The starting design was an antibody Fv, modelled against a GIY-YIG nuclease family protein from a Rhodospirillales bacterium, possibly a single domain of it. It sat with its heavy chain (HC) across a helix and neighbouring loops, and its light chain (LC) against those loops.

Target: MLNIPRSGQKIFEVAIYNSDVQDLASRHRQHPGFDERWSRPQMRNVVARTESEARDLIAQRFPPEKGFVIQKVCQGRF

Starting design: VH: QVQLVQSGAEVKKPGSSVKVSCKASGYTSTGSLFNWVRQAPGQGLEWMGWIRPSRDQKYYNPKFKGRVTITADKSTSTAYMELSSLRSEDTAVYYCARTRLMMGMRYWGQGTTVTVSS VL: DIVMTQSPDSLAVSLGERATINCRSSQSLLDDNGDNYLEWYQQKPGQPPKLLIYKASKLASGVPDRFSGSGSGTDFTLTISSLQAEDVAVYYCFHNLRSPYTFGGGTKVEIK

Structure prediction before any mutation:
């Protein structure tokens, strides 16, 4: 569900992949916990005031210790 | 078999630093996360931080931030934990533990006893 | 920080009987993928901890099937279906949903 940004907030589009899934896929192996789709970037929208805040919010949902990598962050329309 | 072998026991004075090593053998690097966990005498387990050597990523428990440094040397498969400004409360057994692909800390070092006394 | 609360602090159970240990987290340990990032560890005196259960209910390799984990969200249980002498230890729950990670306070299990 996409929340409408409040004053001072923006919508950021974040590309995320999982480097462990990607490495395992290159060796024709499956990750025990994450779908193979994570071997390629997946887009997520997040509402935040700054890019730094957007990265922090994404890292809470897709932590780097679990192999998740933010490929890029773009400020979207709105 | 994966084994984690830690450096030997240390006796330290307050205000000094200690660096504990943890050498891993027989492991693959993909998805490896090394944790440091300590246990003071008669107390429970306390998580200190992790390092993911493959991407040189790390996180320190805020309780220890500023005093703990965790590093790794991929060429020797060795992780290190350094705790500075030692206090008597830092007297504990320090463990390294490895998890892979978030399937739990399956491999543990034997522990390193650090005693801080004046 | 997510606080992990175990109960009871200690437990005495007769050989062959069921032992039940509870763990409660201050926040849900369920991720977007539907996994509960809750682990159980066994520790005997003078030894490092040993992994029993990961993702709340998955039995680690080499762990006897008398150990099982259950629960979701904030309430979790470790069950030993038939206590053996070698199961005398302290048991810890641990979350790894996101950093910082924390352990519960531990539950000592003894033979009655």
């Amino acid at each position: 569900m996409l929340n409408i940004p409040r004053s001072g907030q923006k919508i950021f589009e974040v590309a995320i992949y999982n480097s462990d899934v990607q490495d395992l896929a290159s060796r024709h192996r499956q990750h025990p916990g994450f779908d193979e789709r994570w071997s390629r970037p997946q887009m997520r929208n997040v509402v935040a005031r700054t890019e730094s805040e957007a990265r922090d919010l994404i890292a809470q949902r897709f932590p780097p210790e679990k192999g998740f990598v933010i490929q890029k962050v773009c400020q979207g329309r709105f | 078999q994966v084994q984690l072998v830690q450096s030997g026991a240390e006796v330290k004075k307050p205000g000094s630093s200690v660096k504990v090593s943890c050498k891993a053998s027989g492991y693959t690097s993909t998805g490896s996360l090394f944790n440091w966990v300590r246990q003071a005498p008669g107390q429970g387990l306390e998580w200190m931080g992790w390092i993911r050597p493959s991407r040189d990523q790390k996180y320190y428990n805020p309780k220890f931030k500023g005093r703990v440094t965790i590093t790794a040397d991929k060429s020797t498969s060795t992780a290190y934990m350094e705790l500075s400004s030692l206090r008597s409360e830092d007297t504990a057994v320090y463990y390294c533990a490895r998890t892979r692909l978030m399937m739990g800390m399956r491999y543990w070092g034997q522990g390193t006893t650090v005693t801080v006394s004046s | 920080d997510i606080v992990m609360t175990q109960s009871p602090d200690s437990l005495a159970v007769s050989l062959g009987e069921r032992a039940t240990i509870n763990c409660r987290s201050s926040q849900s340990l369920l991720d977007d993928n539907g996994d509960n990032y809750l682990e159980w560890y066994q520790q005997k005196p003078g030894q490092p901890p040993k992994l029993l259960i990961y993702k709340a209910s998955k039995l680690a390799s080499g762990v006897p099937d008398r150990f099982s984990g259950s629960g979701s969200g904030t309430d979790f249980t470790l069950t030993i279906s038939s206590l053996q002498a070698e199961d005398v230890a302290v048991y810890y729950c641990f979350h790894n949903l996101r950093s910082p990670y924390t352990f519960g306070g531990g539950t000592k299990v003894e033979i009655k």

Numbering runs sequentially along each chain; binder residues are marked HC or LC, and unmarked residues are the target's. HC Arg52 formed a salt bridge with the helix at Asp20, while HC Leu101 lay against Asp20, Leu24, His31 and Pro32. Both chains surrounded the loop bearing Glu65 and Lys66, and LC Asp32 paired with Arg61.

Every structure and effect here was computed, by comparing predicted interfaces, and none was measured. Each round was judged against the baseline, the best design up to then.

We began with HC R52K+L101G and LC D32S, after which predicted binding fell sharply. The variant could not be placed reliably. The replacements disturbed the partners of Asp20, Leu24 and Arg61 at once, perhaps too much to absorb.

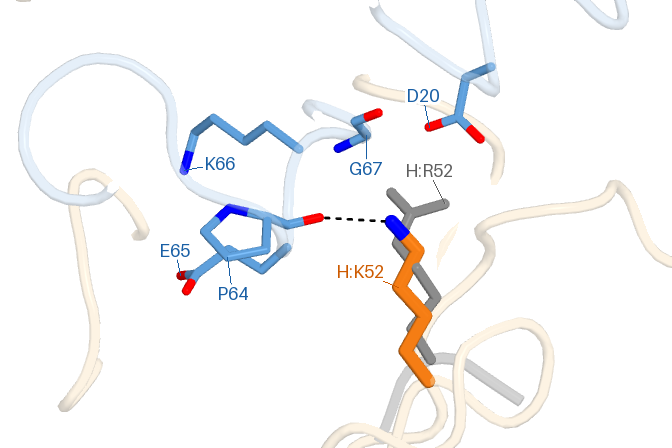
HC R52K near Asp20, Pro64 and Glu65, with the old side chain gray, the new one orange and target residues blue. Only one of the repeated predictions is pictured each time, with dashes for its possible hydrogen bonds; only those that persist from model to model count as bonds in the text.

Once HC G31N+Q57I was introduced, the modelled interaction stayed about the same. HC Ile57 settled against Pro64, but HC Asn31 lost glycine's backbone hydrogen bond to Asp20, and HC Thr30 left Asp23. Gains and losses may have cancelled, and the baseline stood.

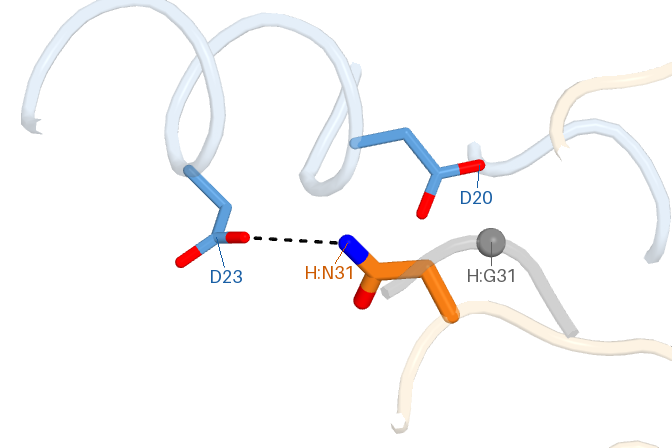
HC G31N with Asp20 and Asp23.

HC L101T with LC N33D+Y37H seemed to leave predicted affinity lower. LC Asp33 found a salt bridge to Arg37 and LC His37 a hydrogen bond to Lys66, but the smaller HC Thr101 only grazed His31 and Pro32. The polar gains apparently did not repay leucine's lost packing.

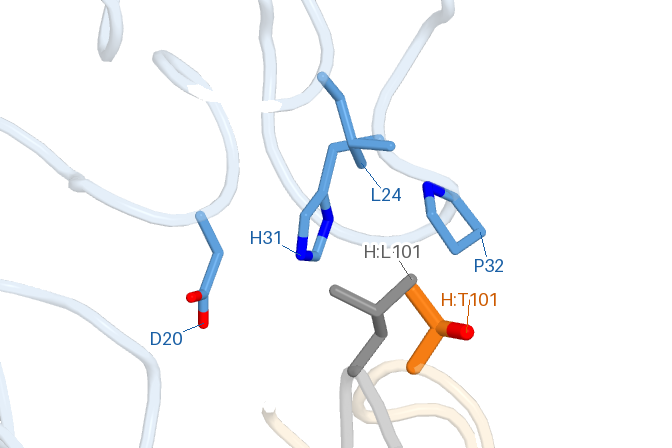
HC L101T with Asp20, Leu24, His31 and Pro32.

The HC L33P+R55K+Q57R variant was predicted to be a far worse binder than the baseline. HC Leu33 had touched Glu65, and HC Arg55 had touched Val69. Proline may have strained its loop, but without a dependable pose the contacts offered no explanation.

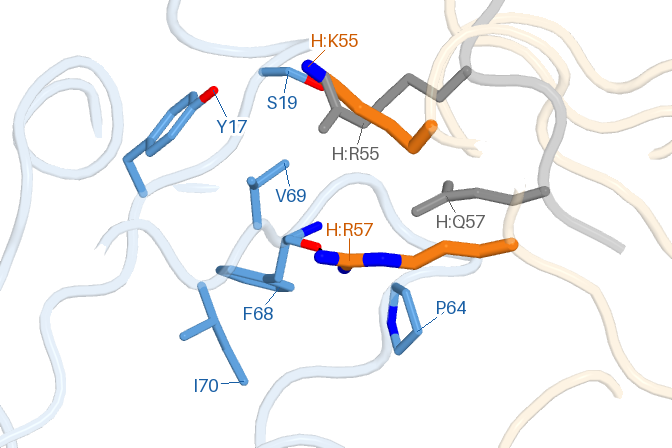
HC R55K+Q57R near Ser19, Pro64 and Val69.

Versus the baseline, HC G31D with LC N33G+Y37Q bound worse in the model. HC Asp31 put a negative charge beside Asp20, LC Gly33 gave up the hydrogen bond to Gly33 of the target, and LC Gln37 scarcely reached Lys66. Any of these could have hurt.

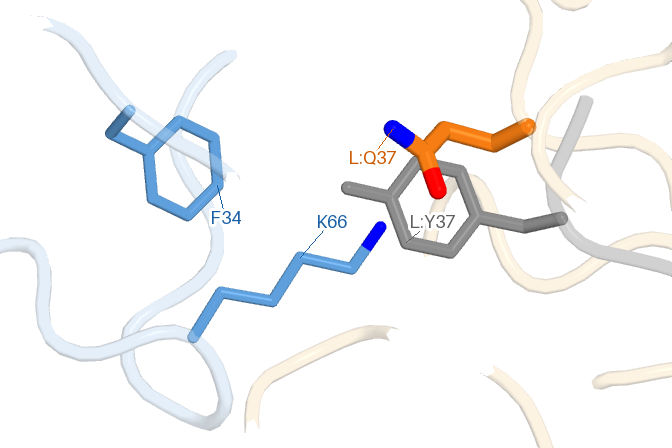
LC Y37Q with Phe34 and Lys66.

HC L33A+R52V+M103V also reduced computed binding. HC Val52 touched Pro64 and Glu65, but could supply neither arginine's hydrogen bonds to their backbone nor its salt bridge to Asp20, a likely cost. HC Ala33 still met Glu65, while HC Val103 drew back from Pro32.

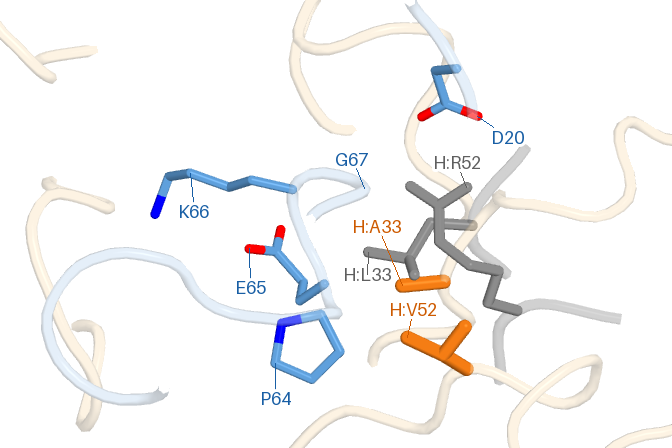
HC R52V+L33A near Asp20, Pro64 and Glu65.

Predicted binding after HC T28E with LC N33F+Y37W improved, and this became the baseline. LC Phe33 exchanged a hydrogen bond for a place among Phe34, Trp38, Phe62 and Phe68, an aromatic patch where a ring could bury greasy surface. HC Glu28 added a salt bridge to Arg27, and LC Trp37 stayed against Lys66. The ring was a plausible contributor, though it was never tested alone.

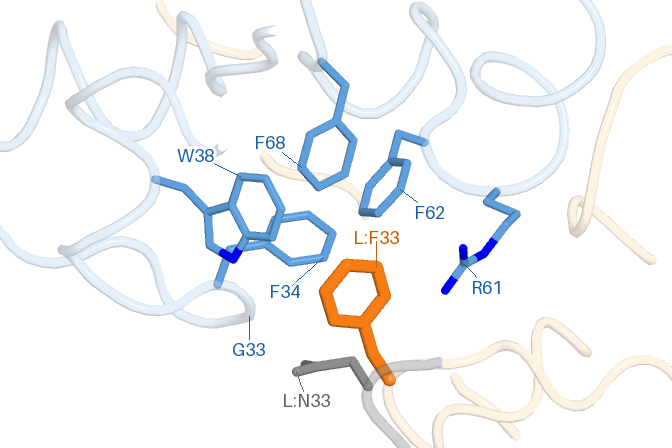
LC N33F with Phe34, Trp38, Phe62 and Phe68.

Once HC T30I and LC D32E were added, the modelled interaction strengthened, and both were carried forward. HC Ile30 gave up threonine's hydrogen bond to Asp23 and lay along Asp23, Leu24 and Arg27. The longer LC Glu32 kept the Arg61 salt bridge and also reached Phe62. HC Glu28 lost its bridge to Arg27, suggesting that pairing was dispensable.

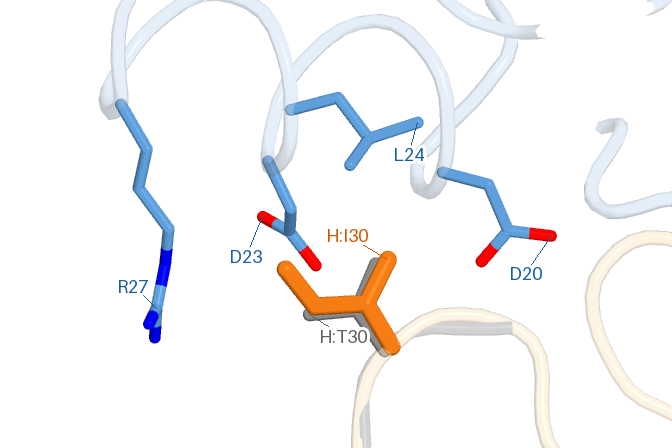
HC T30I with Asp20, Asp23, Leu24 and Arg27.

HC G31A+L101K with LC E32R appeared to leave predicted affinity far lower, and no trustworthy pose emerged. On the earlier geometry, HC Lys101 would bring a charge against Leu24 and Pro32, and LC Arg32 would face Arg61, turning attraction into repulsion.

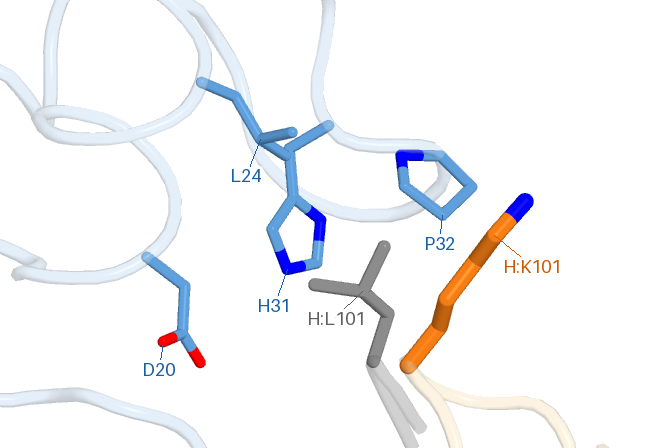
HC L101K laid onto the earlier design's pose, with Asp20, Leu24, His31 and Pro32.

The variant carrying HC G31A+R100L and LC L97S was computed to be a much poorer binder. HC Leu100 removed a like charge near Arg29, and LC Ser97 kept the backbone bond to Lys66. However, HC Ala31 lost its position's hydrogen bond to Asp20, and HC Leu101 came away from Asp20, Leu24 and His31. Perhaps HC Arg100 had helped shape that loop.

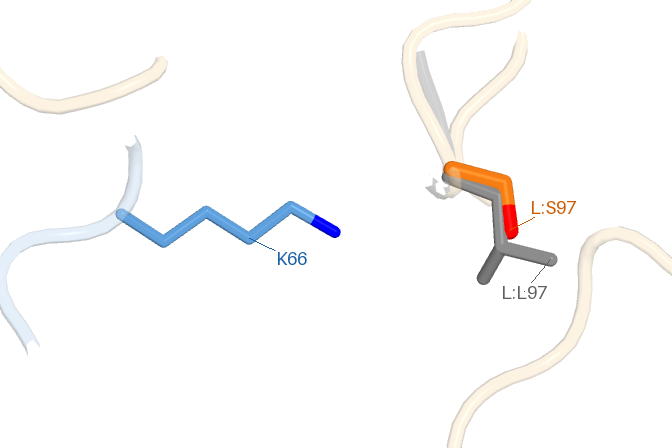
LC L97S with Lys66.

Against the baseline, HC R52H+M103F was expected to bind worse. HC Phe103 still touched Pro32, but the shorter, largely neutral HC His52 held neither Asp20 nor Glu65. HC Arg55 took up a salt bridge to Asp20, seemingly without making up the loss.

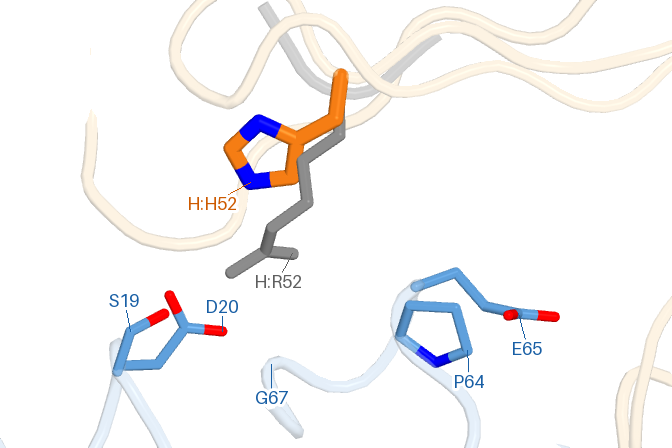
HC R52H near Asp20, Pro64 and Glu65.

HC L33N+M102G with LC Y101H boosted predicted binding and became the baseline. HC Asn33 turned a simple contact with Glu65 into a hydrogen bond to its backbone, and HC Trp50 gained contact with Pro64. LC His101 kept tyrosine's interactions with Glu65, while HC Gly102 gave up touching Lys66. A closer polar fit around Glu65 may explain the gain.

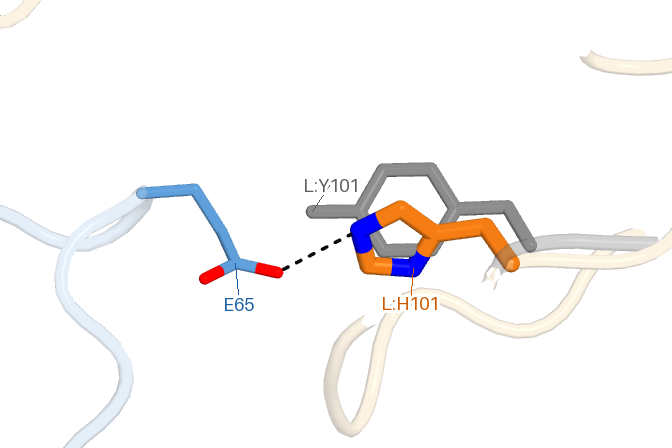
LC Y101H with Glu65.

Computed binding after HC I30T with LC F33N+L97V was reduced. HC Thr30 hydrogen-bonded to Asp23 and Arg27 but left Leu24, and LC Asn33 abandoned the aromatic patch for the backbone of Gly33. LC Val97 kept its bond to Lys66. These two reversions suggested that nonpolar packing was worth more here than the hydrogen bonds.

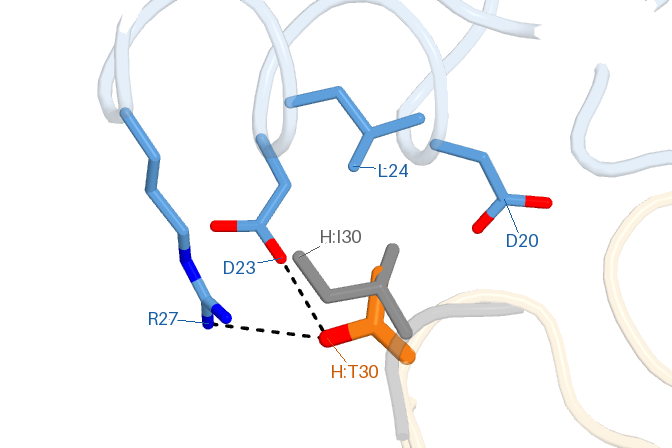
HC I30T with Asp20, Asp23, Leu24 and Arg27.

With HC N33L+G102M and LC D35R in place, the predicted interaction weakened. HC Met102 touched His31, Gly33, Phe34 and Lys66, and LC Arg35 bonded to the Gly33 backbone, but HC Leu33 could not hydrogen-bond to Glu65. Broader contact did not guarantee a better result.

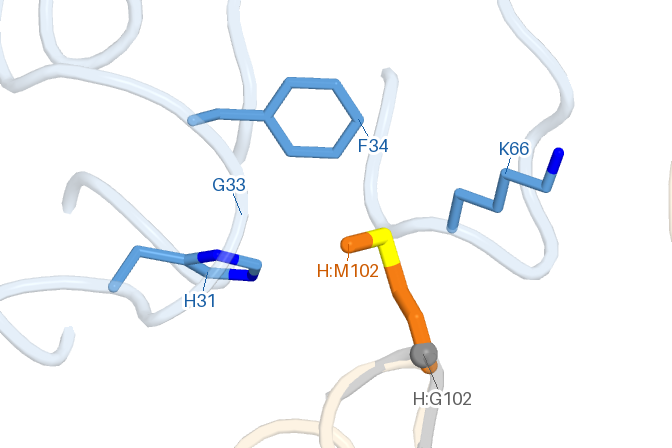
HC G102M with His31, Gly33, Phe34 and Lys66.

It seemed that HC R52K with LC D35R+N96S left modelled affinity lower. HC Lys52 kept the Asp20 salt bridge but lost the Glu65 backbone bond, hinting that arginine's branched tip mattered beyond its charge. LC Ser96 still held Lys66. LC Arg35, shared with the previous round, again met Gly33 and could also have been responsible.

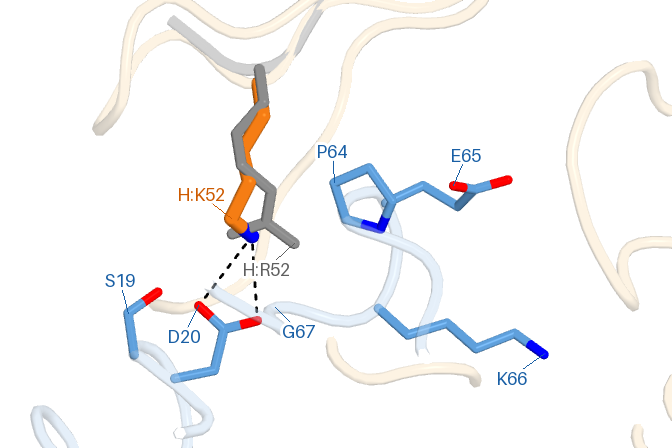
HC R52K near Asp20, Glu65 and Lys66.

The LC D35N+W37E+L97V variant was predicted to be about as good as the baseline, which stayed. LC Glu37 traded tryptophan's packing against Lys66 for a salt bridge, while LC Val97 lost its backbone bond there and LC Asn35 made no lasting contact. The changes may have offset one another.

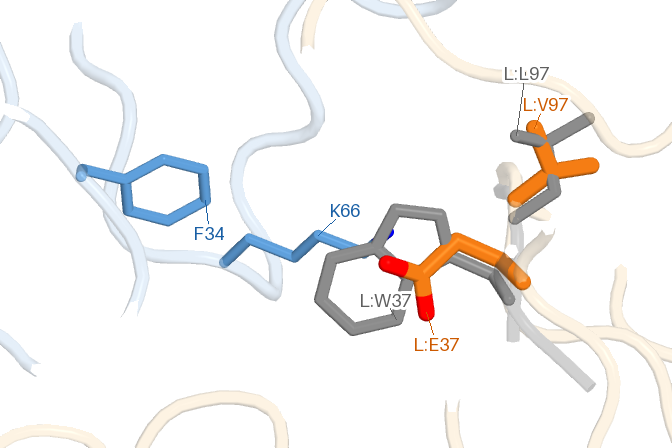
LC L97V+W37E with Phe34 and Lys66.

Versus the baseline, HC L101I with LC S99D bound far worse in the prediction. HC Ile101 kept all of leucine's partners, whereas LC Asp99 replaced serine's hydrogen bonds to Glu65 with a like charge beside it. That repulsion was the likelier cause.

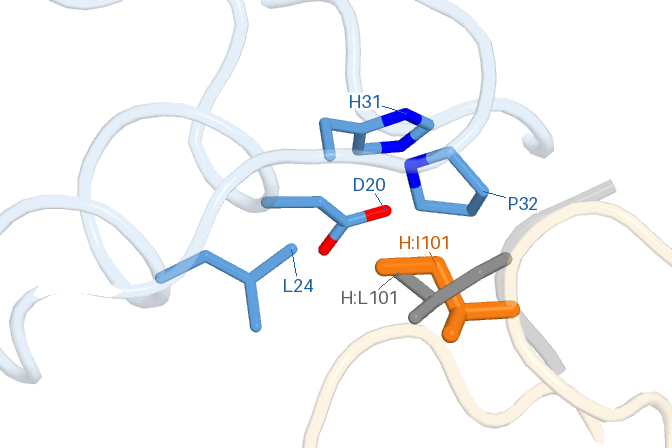
HC L101I with Asp20, Leu24, His31 and Pro32.

The best design therefore carried HC T28E+T30I+L33N+M102G and LC D32E+N33F+Y37W+Y101H. It was predicted to bind far better than the start, with a confidently modelled interface.

Final design: VH: QVQLVQSGAEVKKPGSSVKVSCKASGYESIGSNFNWVRQAPGQGLEWMGWIRPSRDQKYYNPKFKGRVTITADKSTSTAYMELSSLRSEDTAVYYCARTRLGMGMRYWGQGTTVTVSS VL: DIVMTQSPDSLAVSLGERATINCRSSQSLLDEFGDNWLEWYQQKPGQPPKLLIYKASKLASGVPDRFSGSGSGTDFTLTISSLQAEDVAVYYCFHNLRSPHTFGGGTKVEIK

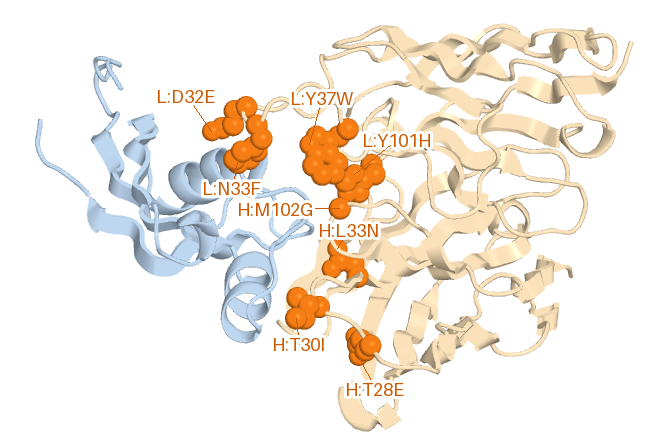
The whole final complex, with the target pale blue, the binder pale orange and side chains that differ from the start as orange spheres.

Since replacements always came in groups, the lessons for single positions remained inferences. The predictions favored nonpolar side chains at two sites: isoleucine at HC 30 and leucine at HC 101 around Leu24, and an aromatic ring at LC 33 among Phe34, Trp38, Phe62 and Phe68. They favored arginine at HC 52, spanning Asp20 and the Glu65 backbone, and an acid at LC 32 facing Arg61. Around Glu65 they favored neutral hydrogen-bonding partners at HC 33, LC 99 and LC 101. Lys66 was held by the backbone of LC 96 and LC 97, and accepted tryptophan or, in one combination, glutamate at LC 37.

The predictions went against designs that put acids beside Asp20 or Glu65, set a positive charge opposite Arg61, shrank or charged HC Leu101, or replaced HC Arg52.